# Designing a nanobody against a single-stranded DNA-binding protein

The target is a single-stranded DNA-binding protein from Piscirickettsiaceae, or possibly one domain of it.

Target sequence: MTTTANNNQANFFNLHLTGLAYVNRMREVKPKKGNPFTSVTLAFLRGSSDDVEYTYVDCIVRGSDALSLLQQWQESISDQQKVLVTAKVGDIFPEAFEHNNKTYASIKGRLLTIDMMKVNGDLVFEAEKLSKTDYFKKQNPTVTLDPQDPELKTREAWLANVGYEQISDFEWKL

Starting nanobody sequence: DVQLQASGGGSVQAGGSLRLSCVASQNVFDKLFSGWYRQVPGSQRERVALIIKNSPEYAGSVEGRFTISRDNAKNSIYLQMNNLKPEDSAVYYCRADFYGTYWGQGTQVTVSS

Predicted complex (target, then binder):
């Protein structure tokens, strides 16, 4: 018996690959079912700088910021210019395929973020790099403390020191 | 199956020139990484000249004397070697990298004093 599954929500396990890669083969894919999407091949650098080897990752581009950045530079990618990125790819899995009686290996995944891009050695994009404190503040504009926390006073002192204001007995806000 | 065929080696006196060629059985040189390495018996292969995408890079010992080039219509890369020196004597191997690493069979270059 087939049952109807509710699949309006995508939850991914955090199996990620992060590294430095050249961007190749940016293309629009028009599947038989579903909407067009952008695909790209990332050649991640591995080994030593004196003997570089590559791990190929074929990605569906899923991050909207990453897609916009790739589109901005798509002519450079198509012209085989050196487009180098620091990227995070999620939901990775291996794929073996045959072509002309030779087996090839690649990794498939979902391109989530690009944190840095250089084109022909020139830095053209870099994501904001935050200290641990600034990252915490960005992610937690409001903090609620546990009244039963044995370290409550230490946490309150830290919050005050980094710029939070206490708005109630256990709530702090930037 | 990707096959690389290297040619153009030979004997030449110091100061002379040679042009190496490498032909691929399919279109692999315009994908990511290709180039020339060389090896003297008893040593590891060493980088001579590479093209990464469209950007050539050279080992310091050959910069200014060697020029790598590519002809995508002929599935070929070339190494123009000018002002050759006895220390350039080696077997020269072409390489391409696209979902794996492929090597040519090598071509001997011998430079005499």
């Amino acid at each position: 018996m087939t049952t109807t599954a509710n699949n309006n929500q995508a939850n991914f396990f955090n199996l990620h690959l992060t590294g430095l890669a050249y961007v190749n083969r940016m293309r629009e894919v028009k599947p038989k079912k579903g909407n067009p999407f952008t695909s790209v091949t990332l050649a991640f650098l591995r080994g030593s700088s004196d003997d570089v080897e590559y791990t190929y990752v074929d990605c569906i581009v899923r991050g909207s910021d990453a897609l916009s950045l790739l589109q901005q530079w798509q002519e450079s990618i198509s012209d085989q210019q050196k487009v180098l990125v620091t990227a995070k790819v999620g939901d990775i899995f291996p794929e073996a395929f045959e072509h002309n009686n030779k087996t090839y290996a690649s990794i498939k995944g979902r391109l989530l973020t690009i944190d840095m891009m250089k084109v022909n050695g020139d830095l053209v994009f870099e994501a904001e790099k935050l200290s641990k404190t600034d990252y915490f503040k960005k992610q937690n504009p409001t903090v609620t403390l546990d009244p039963q926390d044995p370290e409550l006073k230490t946490r309150e002192a830290w919050l005050a020191n980094v710029g939070y204001e206490q708005i109630s007995d256990f709530e702090w806000k930037l | 199956d990707v096959q690389l065929q290297a040619s153009g080696g030979g004997s030449v006196q110091a100061g002379g020139s040679l042009r190496l060629s490498c032909v691929a059985s399919q279109n692999v040189f315009d994908k990511l990484f290709s180039g020339w390495y060389r090896q003297v018996p008893g040593s590891q292969r060493e980088r001579v000249a590479l093209i990464i995408k469209n950007s050539p890079e050279y080992a310091g010992s050959v910069e200014g004397r060697f020029t790598i080039s590519r002809d995508n219509a002929k599935n070929s890369i070339y190494l123009q070697m000018n002002n050759l020196k006895p220390e350039d004597s080696a077997v020269y191997y072409c390489r391409a990298d696209f979902y794996g690493t492929y090597w040519g069979q090598g071509t001997q270059v011998t430079v005499s004093s």

The site is mostly strands and loops. It includes the target's aromatic Y22, Y54, Y56, F97 and Y104, charged D58, and a polar stretch from D79 to K82. Numbering runs sequentially along each chain, without an antibody scheme.

Every structure and outcome here is a computed prediction, and none comes from an experiment. Each variant carries one mutation and is compared with the template, the best design so far.

## K53L

How does K53L, in CDR2, stack up against the starting template on binding?

Prediction: Ahead of it. The lysine hydrogen-bonds to the target's N24, Q80 and V23 backbone and lies along Q80 to K82. Leucine gives up those bonds and packs against Y22, N24 and Q80. A compact nonpolar group may suit the Y22 ring, and it also removes a positive charge near K82. K53L is carried forward.

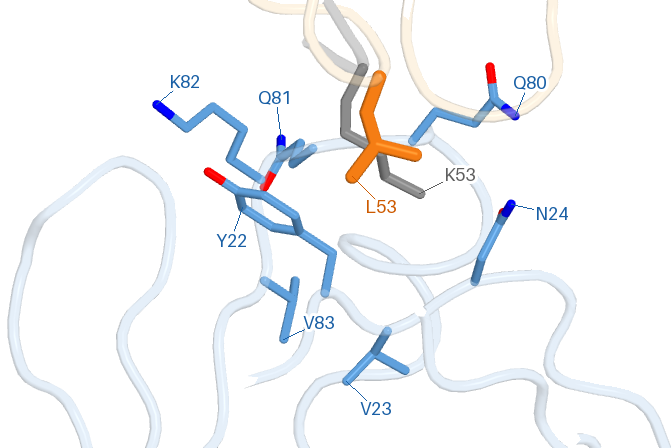
K53L beside target Y22, N24, Q80 and K82, with the old side chain gray, the new one orange and target residues blue. These views use one predicted model apiece and draw its polar contacts as dashes; the text counts only contacts that most of the models share.

## I52E

Does I52E, in CDR2, leave the nanobody binding better or worse than the template?

Prediction: Much worse. Isoleucine rests against the target's Y22 and K82, whereas the glutamate variant has no reliable docking arrangement. Despite the nearby lysine, burying a charge against Y22 probably costs too much.

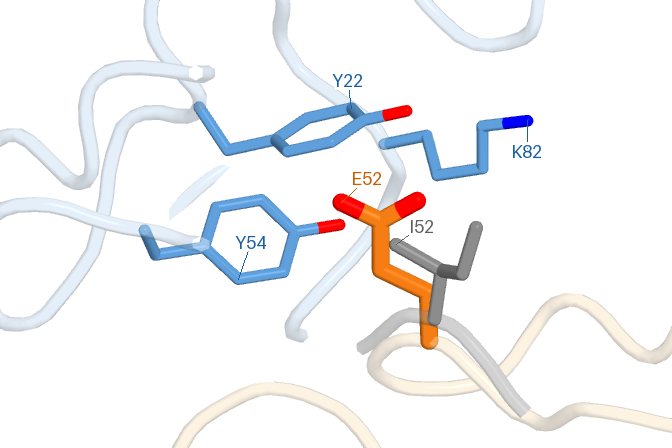
I52E laid onto the template's pose, with target Y22, Y54 and K82.

## N54H

Up, down or flat: how does N54H, in CDR2, affect binding?

Prediction: Sharply down. Asparagine hydrogen-bonds to the backbone of target D79, while its own backbone pairs with that of Q80. With histidine, the placement of the nanobody becomes uncertain. The larger ring may be unable to reproduce this close fit.

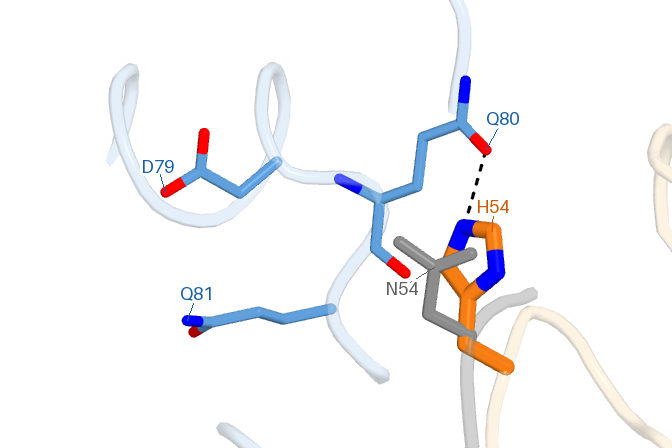
N54H beside target D79, Q80 and Q81.

## L53D

Where does L53D, in CDR2, stand against the template on binding?

Prediction: Far behind it. Leucine covers the target's Y22, N24 and Q80, but aspartate yields no trustworthy complex. Its short side chain probably pulls a charge out of water while offering little of the packing surface that leucine or lysine provides.

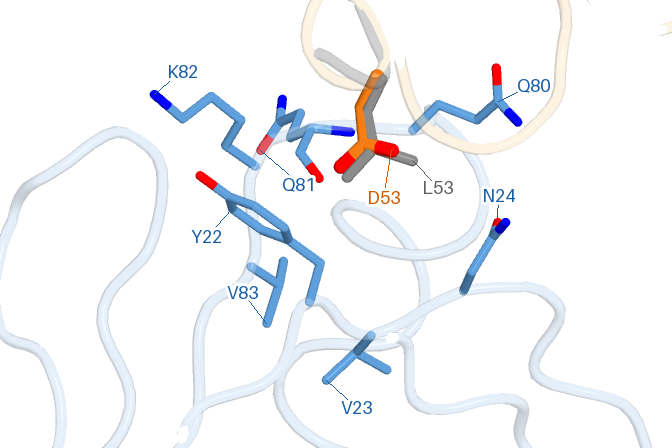
L53D overlaid on the template's pose, near target Y22, N24 and Q80.

## K31F

Is binding better or worse with K31F, in CDR1?

Prediction: Better. The lysine's only contact is a hydrogen bond from its backbone to target N24. Phenylalanine keeps that bond and adds packing against R25 and Y56. Aromatic rings pair well with both arginine and tyrosine, which plausibly explains the gain. K31F joins K53L in the template.

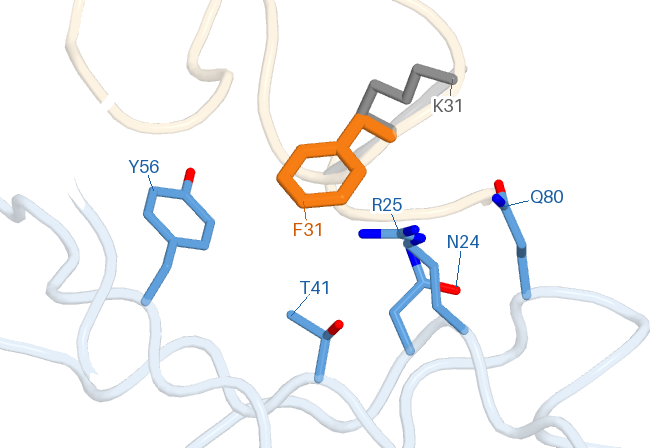
K31F with target N24, R25 and Y56.

## D97Y

Does D97Y, in CDR3, send binding up or down, or leave it flat?

Prediction: Steeply down. Aspartate only grazes the target's Y54 and Y56, while tyrosine packs against Y56. Elsewhere, the binder's D30 backbone gains a hydrogen bond to target Q80, and binder Y102 gains one to target K102. Binder R95 trades its bond to the target's V52 backbone for a salt bridge with target E53.

These contacts do not explain so large a drop, though the bulky ring may unsettle CDR3.

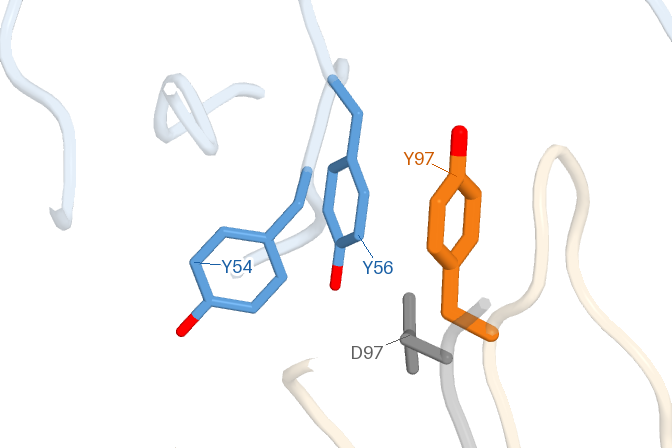
D97Y next to target Y54 and Y56.

## L53Y

How does L53Y, in CDR2, compare with the template on binding?

Prediction: Behind it. Tyrosine touches the same target residues as leucine, Y22, N24 and Q80, and adds a hydrogen bond to the V23 backbone. Binder I52 gains contact with target K82, but binder N54 stops packing on Q80. The ring may be too large to fit without shifting its neighbours.

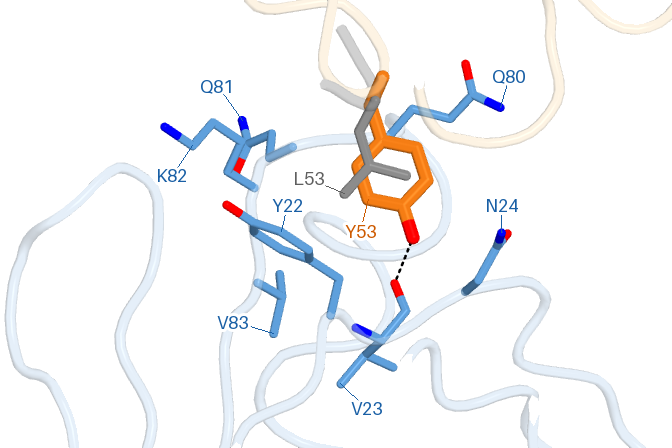
L53Y among target Y22, V23, N24 and Q80.

## Q26H

Does the nanobody bind better or worse with Q26H, in CDR1?

Prediction: Neither; binding looks about equal. Glutamine hydrogen-bonds to the target's N100 and Y104. Histidine keeps a bond to Y104 and rests against N100 instead, apparently an even exchange between two polar side chains. The template keeps glutamine.

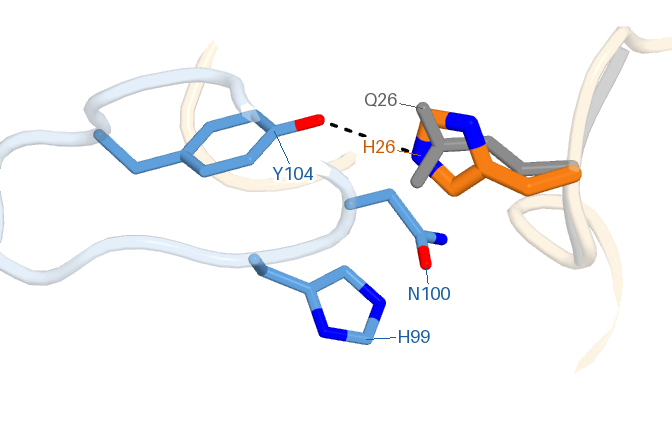
Q26H near target H99, N100 and Y104.

## Y99R

Up, down or flat: what does Y99R, in CDR3, do to binding?

Prediction: Far down. The tyrosine nestles among the target's Y56, F97, Y104 and S106 and hydrogen-bonds to D58. Arginine could in principle pair with D58, yet no dependable binding mode emerges. A flexible, charged chain is probably a poor fit for this aromatic pocket.

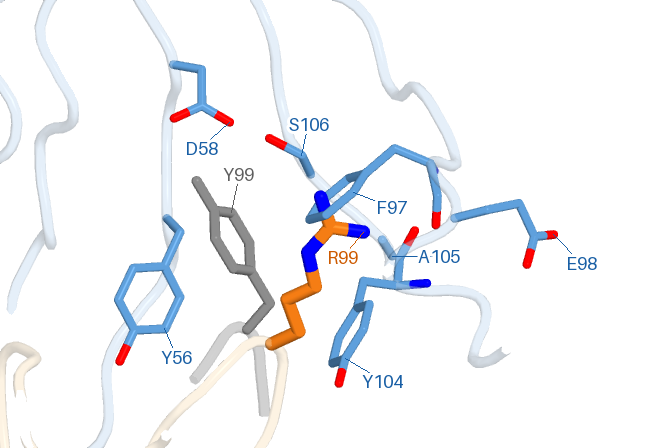
Y99R placed on the template's pose, with target Y56, D58, F97 and Y104.

## R95Y

How does R95Y, at the base of CDR3, stack up against the template on binding?

Prediction: Well behind it. Arginine hydrogen-bonds to the backbone of target V52, in an acidic stretch that includes D51 and E53. The tyrosine variant cannot be placed with confidence. Losing both reach and positive charge is a likely cause.

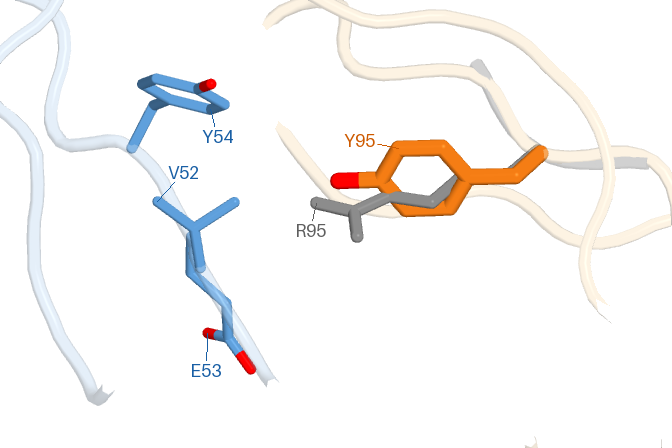
R95Y superimposed on the template's pose, beside target V52, E53 and Y54.

## E57H

With E57H, in CDR2, does the nanobody bind the target better or worse than the template does?

Prediction: Much worse. Glutamate forms a salt bridge with target K82. Histidine still touches that lysine and hydrogen-bonds to it, but carries no negative charge. This suggests that the charge pairing matters more than contact alone.

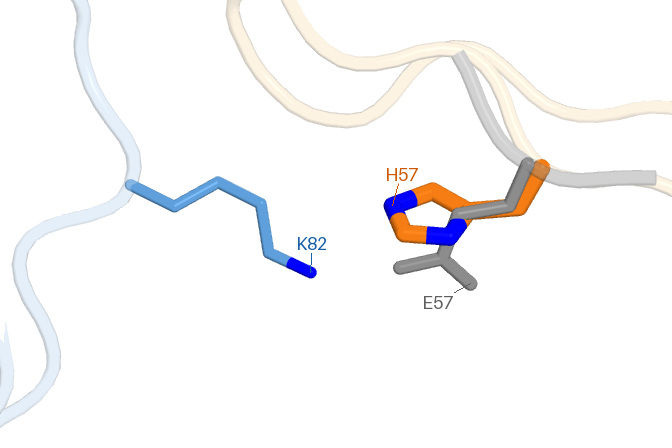
E57H with target K82.

## Y99I

With Y99I, in CDR3, is binding up, down or flat?

Prediction: Sharply down. The complex is too uncertain to assign contacts to isoleucine. Its branched side chain cannot hydrogen-bond to target D58, and it probably fits less well than a flat ring among Y56, F97 and Y104.

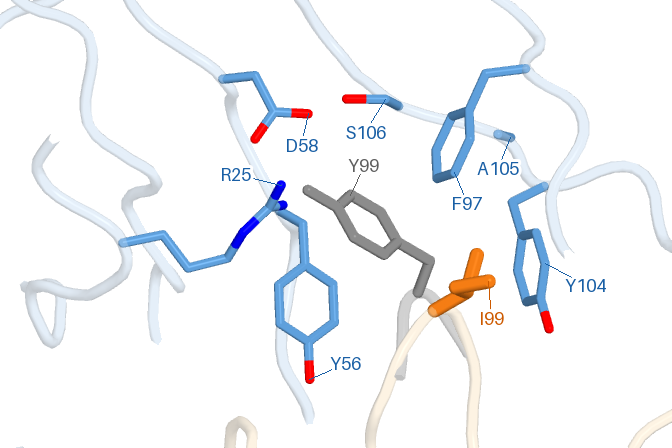
Y99I laid onto the template's pose, among target Y56, D58, F97 and Y104.

## F31M

Where does F31M, in CDR1, stand relative to the template on binding?

Prediction: Far behind it. Methionine replaces the ring that lies against the target's R25 and Y56, and no convincing arrangement results. Nonpolar character alone seems insufficient, perhaps because a flexible chain lacks the ring's flat face.

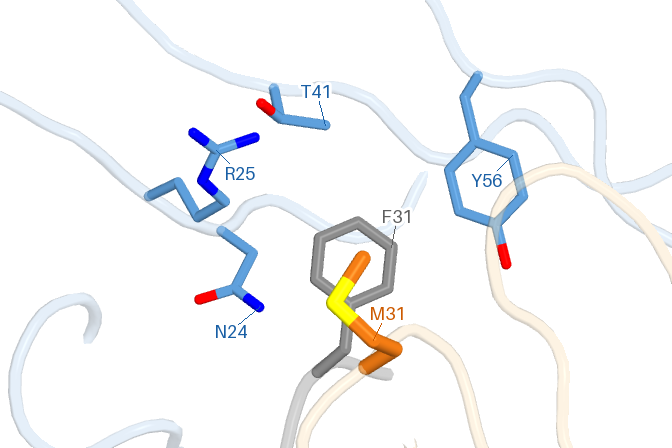
F31M overlaid on the template's pose, near target N24, R25 and Y56.

## F31G

Is the nanobody's binding better or worse with F31G, in CDR1?

Prediction: Much worse. Glycine leaves nothing to pack against target R25 and Y56 and may loosen the loop, and the docking is again unreliable. The original lysine docks without that packing, however, so the lost contacts do not fully explain the size of the drop for glycine or methionine.

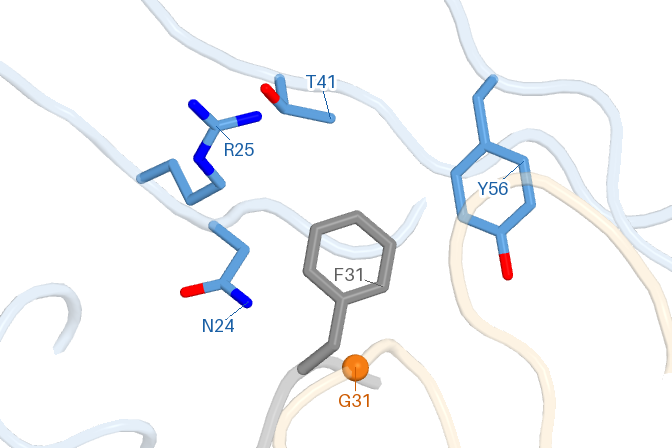
F31G placed on the template's pose, with target N24, R25 and Y56.

## Y99F

Up, down or flat: how does Y99F, in CDR3, change binding?

Prediction: Steeply down. Phenylalanine keeps the ring and removes only the hydroxyl, yet the nanobody has no well-defined position. This points to the hydrogen bond with target D58 as important. Without it, the aspartate might be covered and left with no partner.

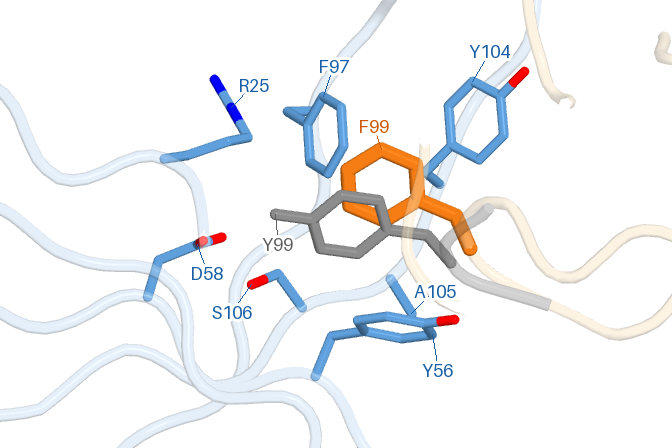
Y99F superimposed on the template's pose, with target Y56, D58, F97 and Y104.

## Y99S

How does Y99S, in CDR3, measure up to the template on binding?

Prediction: Well behind it. Serine offers a hydroxyl but gives no credible complex. It is probably too short to reach target D58 or fill the space among Y56, F97 and Y104. Together, the replacements at this position suggest that ring and hydroxyl are both needed.

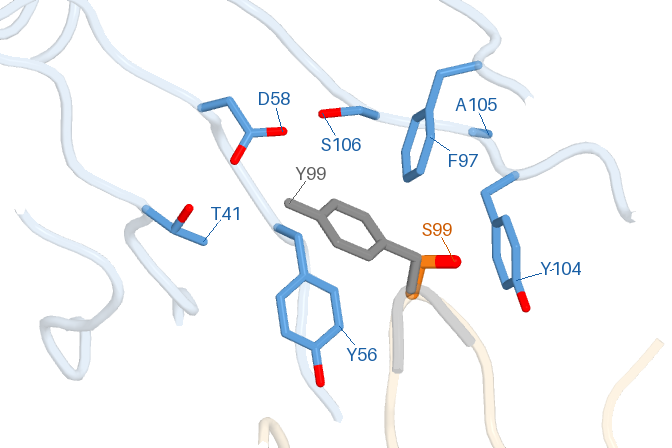
Y99S laid onto the template's pose, near target Y56, D58, F97 and Y104.

## F33S

Does F33S, in CDR1, leave binding better or worse than the template's?

Prediction: Better. Phenylalanine packs against the target's V52 and Y54, while serine touches only Y54. Binder I52 gains contact with target K82, but binder Q26 loses its hydrogen bond to target Y104, and binder L53 stops touching target N24.

The contacts do not readily account for the gain, although a smaller residue may let the surfaces settle together. F33S is carried forward.

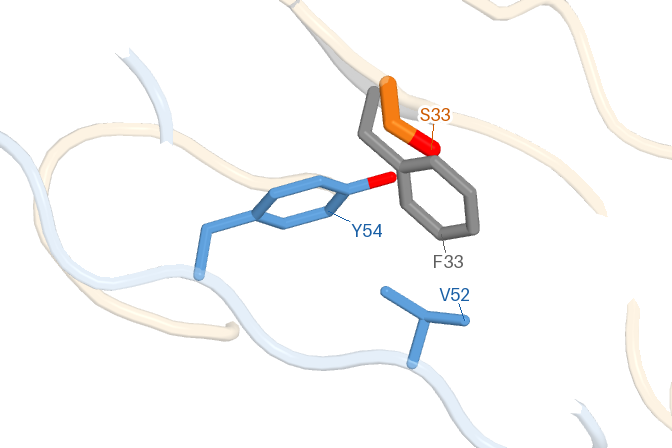
F33S beside target V52 and Y54.

## The resulting design

The best design combines K53L, K31F and F33S. Its predicted binding is far better than that of the starting nanobody, and its interface is modelled with confidence.

Final sequence: DVQLQASGGGSVQAGGSLRLSCVASQNVFDFLSSGWYRQVPGSQRERVALIILNSPEYAGSVEGRFTISRDNAKNSIYLQMNNLKPEDSAVYYCRADFYGTYWGQGTQVTVSS

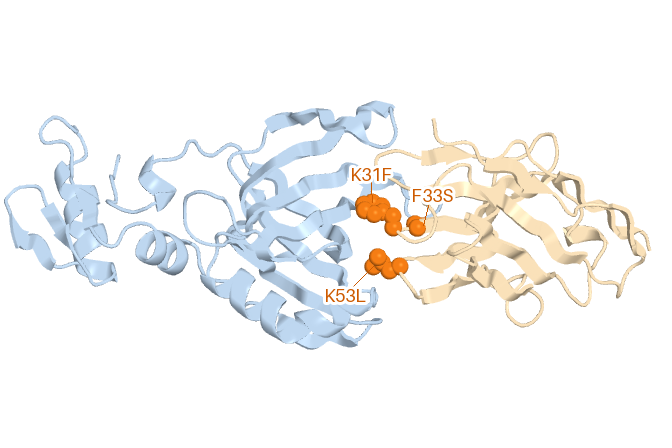
The final complex, with the target pale blue, the binder pale orange and side chains that differ from the start as orange spheres.

## What this target wants from a binder

The predictions favor tyrosine at binder position 99, with its ring among the target's Y56, F97 and Y104 and its hydroxyl reaching D58. In CDR1, they favor phenylalanine at 31, against target R25 and Y56, and serine over phenylalanine at 33. Binder L32 packs against target Y22, A43, Y54 and Y56, though no variant tests it. Position 26 accepts glutamine or histidine about equally.

In CDR2, they favor medium-sized nonpolar residues against target Y22: isoleucine at 52 and leucine at 53. Around this core, the preferred polar residues are binder N54 for the target's D79 and Q80 backbone, binder E57 for target K82, and binder R95 for target D51 and the V52 backbone.

The predictions argue against acids at binder positions 52 and 53, added rings at 53, 54, 95 and 97, and losing the negative charge at 57. They also disfavor methionine or glycine at 31 and every tested replacement at 99. Extra contacts alone are a poor guide here, since shape and charge appear to count for more.